The target is a DUF493 domain-containing protein from Sphingobacteriaceae.

Target sequence: MSELNNNINIEDIQDGDNNKDFYTNFREKLIAVEKFPSLYKFKFIVKADLEKIAQVKQVFTHASTKYAEKESSGGKYKSITVETFVNNADEVIDYYKEVSKIESVIML

Starting nanobody, numbered sequentially rather than by an antibody scheme: QLQLVESGGGLVQAGGSMRLSCAASRNSNLPVVGWHRQAPGKQRELVAKIVLGVTLNADSVKGRFTISRDNTKNTVYLQMNSLKVEDTAVYYCLAFDEDDFEIYWGQGTQVTVSS

Predicted structure:
Amino acid sequence: MSELNNNINIEDIQDGDNNKDFYTNFREKLIAVEKFPSLYKFKFIVKADLEKIAQVKQVFTHASTKYAEKESSGGKYKSITVETFVNNADEVIDYYKEVSKIESVIML
Amino acid sequence: QLQLVESGGGLVQAGGSMRLSCAASRNSNLPVVGWHRQAPGKQRELVAKIVLGVTLNADSVKGRFTISRDNTKNTVYLQMNSLKVEDTAVYYCLAFDEDDFEIYWGQGTQVTVSS
């Protein structure tokens, strides 16, 4: 297979992180489907780069925080699952907003 | 290897409508899907995406374009209404495949809006 598909830049899909309509709609979804307070699981995809992984982890400082990492089959990306205690939907959104400041991170 | 095939592009008059389709070659564990476009001499830009179960549209297309998906057909759509000449571009489908953690692009479909 061509390397062209493997050279797709993560930044190409992380556009629009300042879109207020997105977070307003996401907040409504969270309130409708989640029960707070809870242990909430975040999932992020990053290039397999120790600096990016460390930057994501630095956002989550609560004592309840647990991490799990999985590398993609090709070794180009890593998923990071972060489970941490949150009181409400706004705390979830605040974490997503902080992680969105990190270059080349996909929020799942 | 996931393949994305765009279709539905072509020539349309300004003010008209067009629907783009993007068919995925296998199962639909695609938590992020989207459309980007590239006009001649310009950088590629986001048009719309679905992420975290929520749609996001670029400001330039809000109110005119709608992204949607049909999981039974493994297909992502872009409904484009009230088309303007500045919407002329090659439109690319994008998906993130959670099964192999890889990002895939289609080869693009041309949309030309005539005045």

Every structure and outcome here is a computed prediction, with nothing measured in a lab.

What happens when the binder takes Leu52→His/Leu56→His/Glu102→Arg? The modelled interaction gets much weaker. In the parent sequence, Leu52 of the CDR2 loop nestles among the target's Phe22, Phe26, Tyr96, Met107 and Leu108, Leu56 also meets Phe22, and Glu102 in CDR3 only skims the surface. The variant has no reliable pose. Putting polar rings on a greasy patch is a plausible cause, but the three mutations cannot be separated.

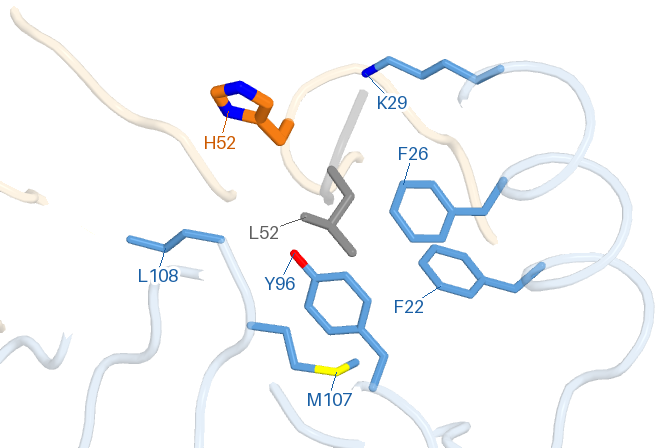
Leu52→His laid onto the parent's pose, with the old side chain gray, the new one orange, and target residues including Phe22, Phe26 and Tyr96 blue. Dashes in these pictures mark polar contacts in a single prediction; the discussion ignores those that don't recur across predictions.

How does Val51→Ile in CDR2 fare? It strengthens the modelled interaction and becomes the parent sequence. Valine rests against the target's Phe22, whereas isoleucine brushes Ile13, Asp17, Phe22 and Met107. Wider reach may help, though such light contacts explain little.

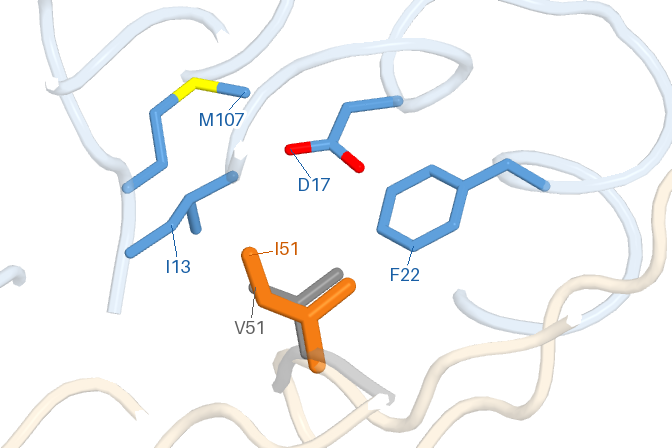
Val51→Ile beside target Ile13, Asp17, Phe22 and Met107.

What does Phe101→Gly do in CDR3? The predicted interaction weakens sharply. The ring lies against the target's Ser72, Tyr77, Lys78 and Ser79, and without it the binder cannot be placed with confidence. Glycine probably both empties that site and loosens the loop.

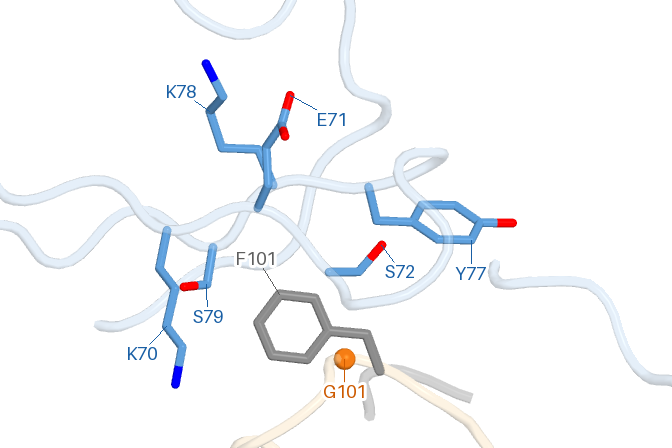
Phe101→Gly near target Ser72, Tyr77, Lys78 and Ser79.

And Leu94→Arg, at the base of CDR3? Modelled strength is about the same, so the parent sequence stays. Leucine grazes the target's Ile13, while arginine forms a salt bridge with Asp12, and binder Phe96 picks up target Ile8. The charge pair may only repay the cost of drawing those charges out of water.

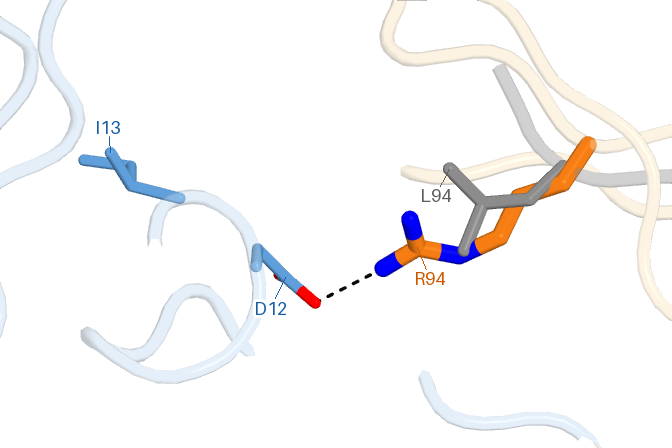
Leu94→Arg with target Asp12 and Ile13.

What comes of Lys49→Asp/Ile51→His/Leu56→Ile, all in CDR2? A far weaker modelled interaction, with no dependable pose. Lys49 donates hydrogen bonds to the target backbone at Ile13 and Asp15, which a short, negative aspartate could not replace. The other mutations alter side chains beside target Phe22, so the blame may be shared.

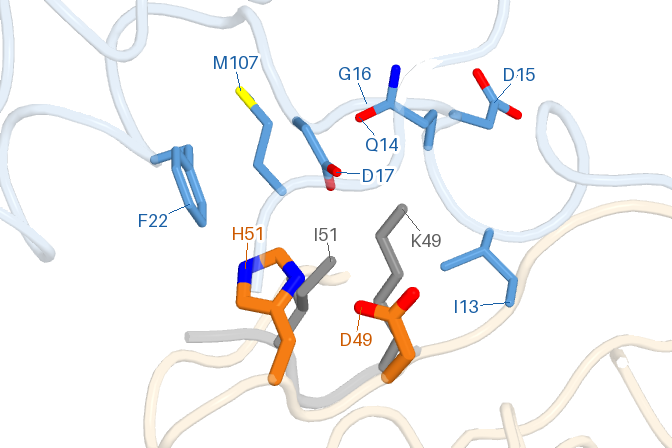
Ile51→His and Lys49→Asp laid onto the parent's pose, near target Ile13, Asp15 and Phe22.

Where does Pro31→Met/Leu56→Ile/Phe101→Trp lead? Predicted binding falls steeply. In the parent sequence, Pro31 of CDR1 touches target Leu108, Leu56 covers target Phe22, and Phe101 sits by target Ser72 and Tyr77. Added bulk or altered branching could disrupt any of these, but the variant's placement is too uncertain to tell.

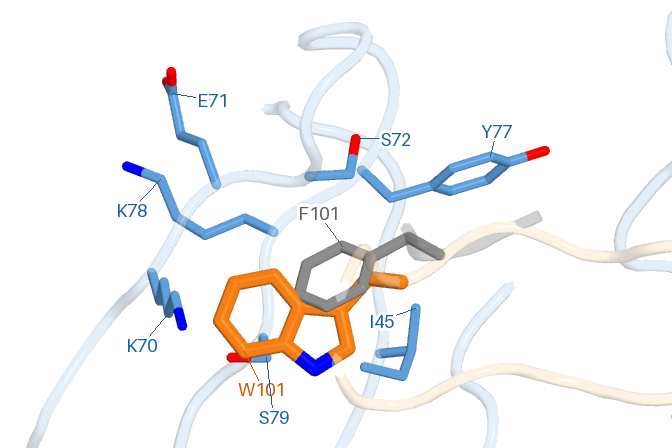
Phe101→Trp among target Ile45, Lys70, Ser72 and Tyr77.

What about Val32→Leu/Ile51→Leu? The modelled interaction gets weaker. Val32 in CDR1 leans on target Ile13, but leucine there finds no lasting partner. Leu51 still brushes target Phe22 and Met107 while losing Ile13 and Asp17. Retreating from Ile13 may outweigh a new hydrogen bond from the binder's Asp100 backbone to target Ser73.

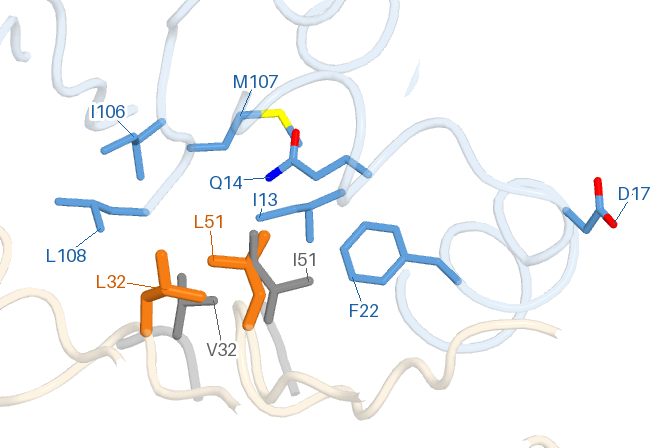
Ile51→Leu and Val32→Leu around target Ile13, Phe22 and Met107.

How does the binder respond to Val54→Met/Phe96→Trp? Its modelled interaction becomes much weaker. Val54 in CDR2 fits against the target helix at Phe22, Asn25 and Phe26, and Phe96 in CDR3 meets target Ile13, Ile45, Ile106 and Leu108. Either larger replacement might crowd its site, although no trustworthy pose emerges to show it.

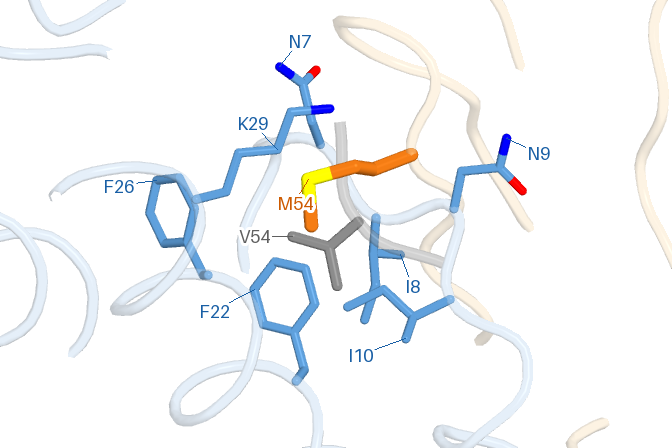
Val54→Met with target residues including Phe22, Phe26 and Lys29.

What is the effect of Gly53→Pro/Asp100→Ser/Phe101→Trp? Predicted strength drops a long way, and the pose becomes uncertain. In the parent sequence, Gly53 just reaches target Lys29, Asp100 has no steady partner, and Phe101 lies along target Tyr77 to Ser79. Proline may strain CDR2, and tryptophan again accompanies a large loss, but neither is tested alone.

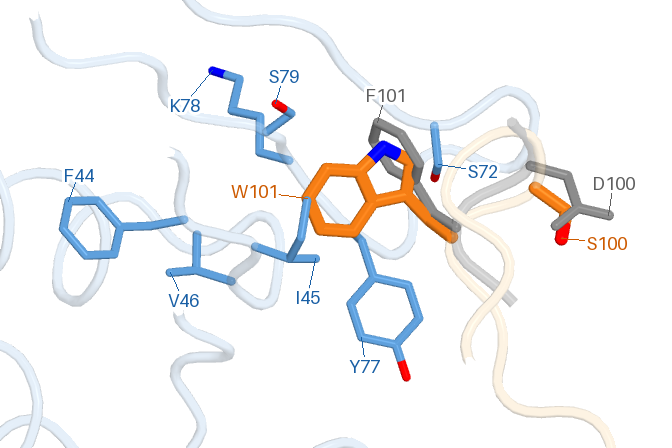
Phe101→Trp and Asp100→Ser laid onto the parent's pose, by target Ile45, Ser72 and Tyr77.

What follows from Ile51→Met/Phe96→Ala? The modelled interaction gets much stronger, making this the parent sequence. Methionine settles against target Ile13 and Phe22, which isoleucine only brushed, while alanine keeps just a light touch on Ile45, Ile106 and Leu108. The binder shifts: its Val32 reaches target Ile106, its Asp100 and Glu102 hydrogen-bond to target Ser73 and Ser72 respectively, and its Leu52 leaves target Leu108. A flexible methionine and the loss of a bulky ring may together allow better seating.

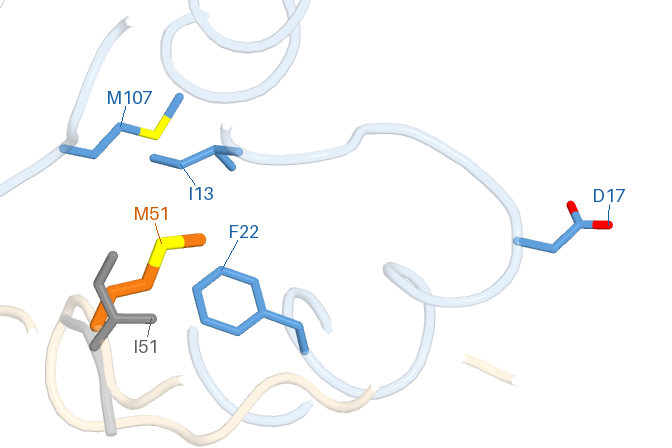
Ile51→Met beside target Ile13, Asp17, Phe22 and Met107.

How does Leu52→Asn play out? The modelled interaction is far weaker. Leucine's packing against target Phe22, Phe26 and Tyr96 disappears, leaving a backbone hydrogen bond to Lys29. Binder Met51 also loses target Ile13, and binder Val54 loses target Asn25. This single mutation suggests that the aromatic cluster needs a hydrophobic partner.

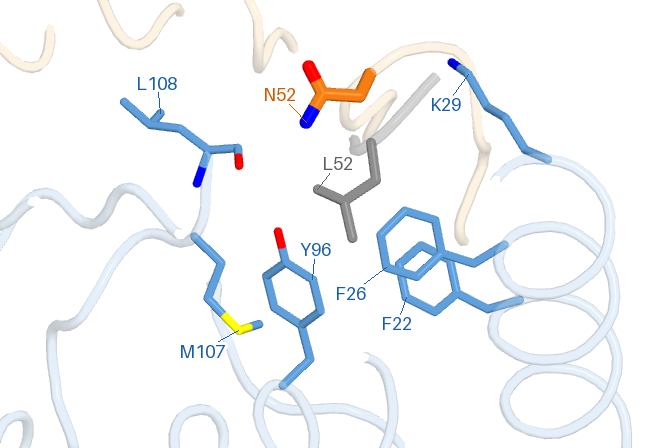
Leu52→Asn facing target Phe22, Phe26, Lys29 and Tyr96.

What does Ser28→Thr/Phe101→Leu bring? Predicted binding is essentially unchanged, and the mutations are not kept. Neither side chain at CDR1 position 28 steadily engages the target. Leu101 retains target Lys70, Ser72 and Ser79 but loses Ile45, while binder Leu52 gains target Met107. Position 101 apparently does not require an aromatic ring.

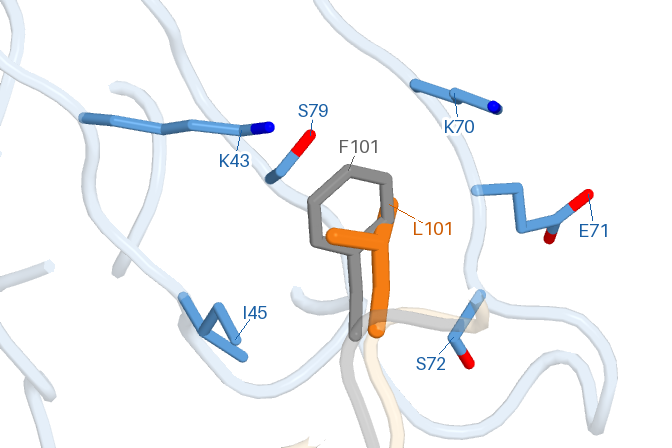
Phe101→Leu near target Ile45, Lys70, Ser72 and Ser79.

And Thr55→Ala/Ile103→Ser? The pair greatly weakens the modelled interaction. Thr55 in CDR2 has only a glancing contact with target Phe22 to lose. Ile103 in CDR3, however, rests on target Ile45 and Tyr77, whereas serine merely skims Asn5. The binder moves, regaining Leu52's contact with target Leu108 but losing Val32's packing and the hydrogen bonds from Asp100 and Glu102. Lost hydrophobic support at 103 seems the likelier cause, though it is not isolated.

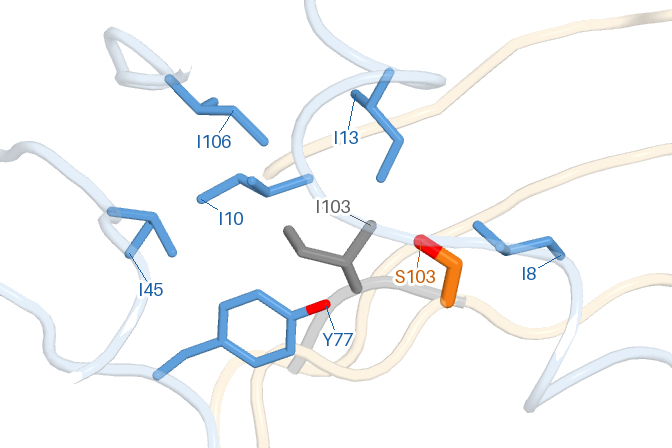
Ile103→Ser with target Ile13, Ile45 and Tyr77.

What happens with Gly53→Ser/Ala96→Ile/Phe101→Val? The modelled interaction gets stronger, and all three enter the parent sequence. Ser53 presses against target Lys29 and makes a backbone hydrogen bond to it. Ile96 firms up alanine's faint contacts with target Ile106 and Leu108, and Val101 keeps the ring's partners while adding target Lys78. As the pose shifts, binder Leu52, Leu94 and Glu98 gain packing, and Val32, Met51 and Ile103 lose some. The overall fit may be closer, but no single mutation can claim the credit.

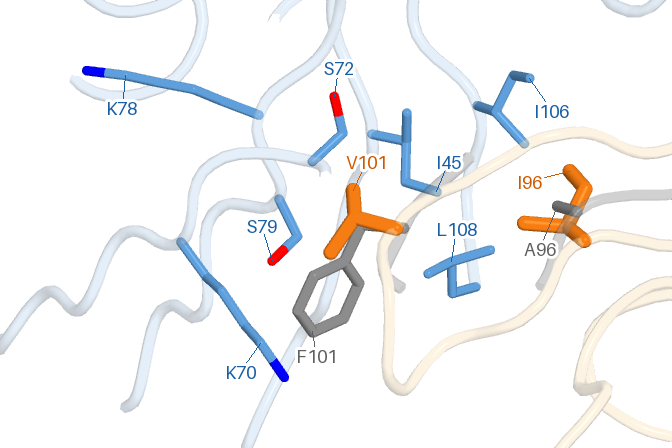
Phe101→Val and Ala96→Ile among target Ile45, Lys78, Ile106 and Leu108.

How does Glu98→Tyr in CDR3 compare? Its predicted interaction is weaker. Tyrosine lies against target Lys43, Ser79 and Leu108 and hydrogen-bonds to Thr81, but gives up glutamate's salt bridge with Lys43. Here, complementary charge seems worth more than extra surface.

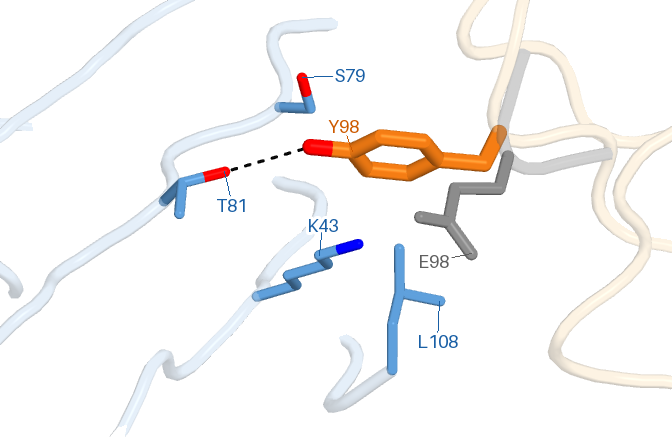
Glu98→Tyr beside target Lys43, Ser79, Thr81 and Leu108.

What does Val54→Tyr do? It leaves the modelled interaction much weaker. Tyrosine keeps target Phe22 and Phe26 and trades Asn25 for Lys29. Meanwhile, binder Ser53 stops packing against Lys29 and binder Leu56 comes off Phe22, suggesting that the large ring displaces its neighbours.

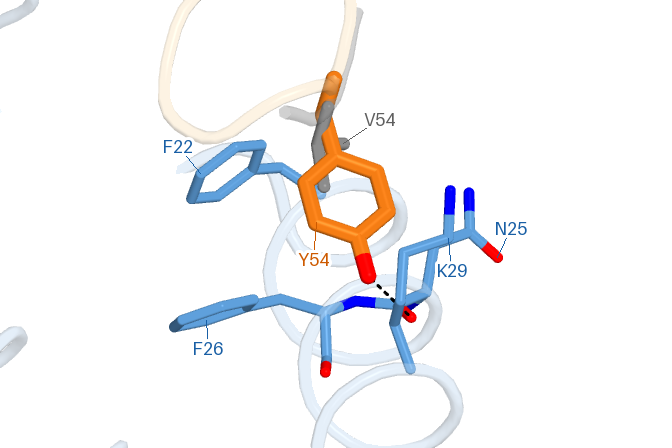
Val54→Tyr against target Phe22, Asn25, Phe26 and Lys29.

The best design in the series carries Val51→Met/Gly53→Ser/Phe96→Ile/Phe101→Val. Its interface is confidently predicted, and its modelled interaction is much stronger than the starting nanobody's.

Final sequence: QLQLVESGGGLVQAGGSMRLSCAASRNSNLPVVGWHRQAPGKQRELVAKIMLSVTLNADSVKGRFTISRDNTKNTVYLQMNSLKVEDTAVYYCLAIDEDDVEIYWGQGTQVTVSS

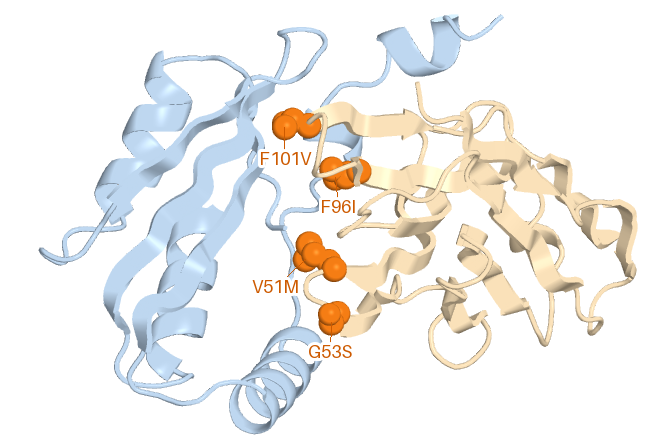
The final complex, with the target pale blue, the binder pale orange, and side chains that differ from the start as orange spheres.

Against this target, the predictions favor a hydrophobic CDR2 around the target's Phe22, Phe26 and Tyr96. That means leucine at binder position 52 and compact valine at 54, supported by Met51 and Leu56, with Ser53 meeting target Lys29.

In CDR3, they favor modest aliphatic side chains at 96, facing target Ile106 and Leu108, and at 101, facing target Ile45, Lys70 and Ser79. They also favor an acid at 98 for target Lys43 and probably a hydrophobic residue at 103, while binder residues 99, 100 and 102 supply hydrogen bonds along the target's Lys70 to Gly74 stretch.

The clearest things to avoid are a polar replacement at 52, a big ring at 54, glycine at 101 and loss of the charge at 98. Tryptophan at 96 or 101 and serine at 103 also look unfavorable in the predictions, though each appears only alongside other mutations.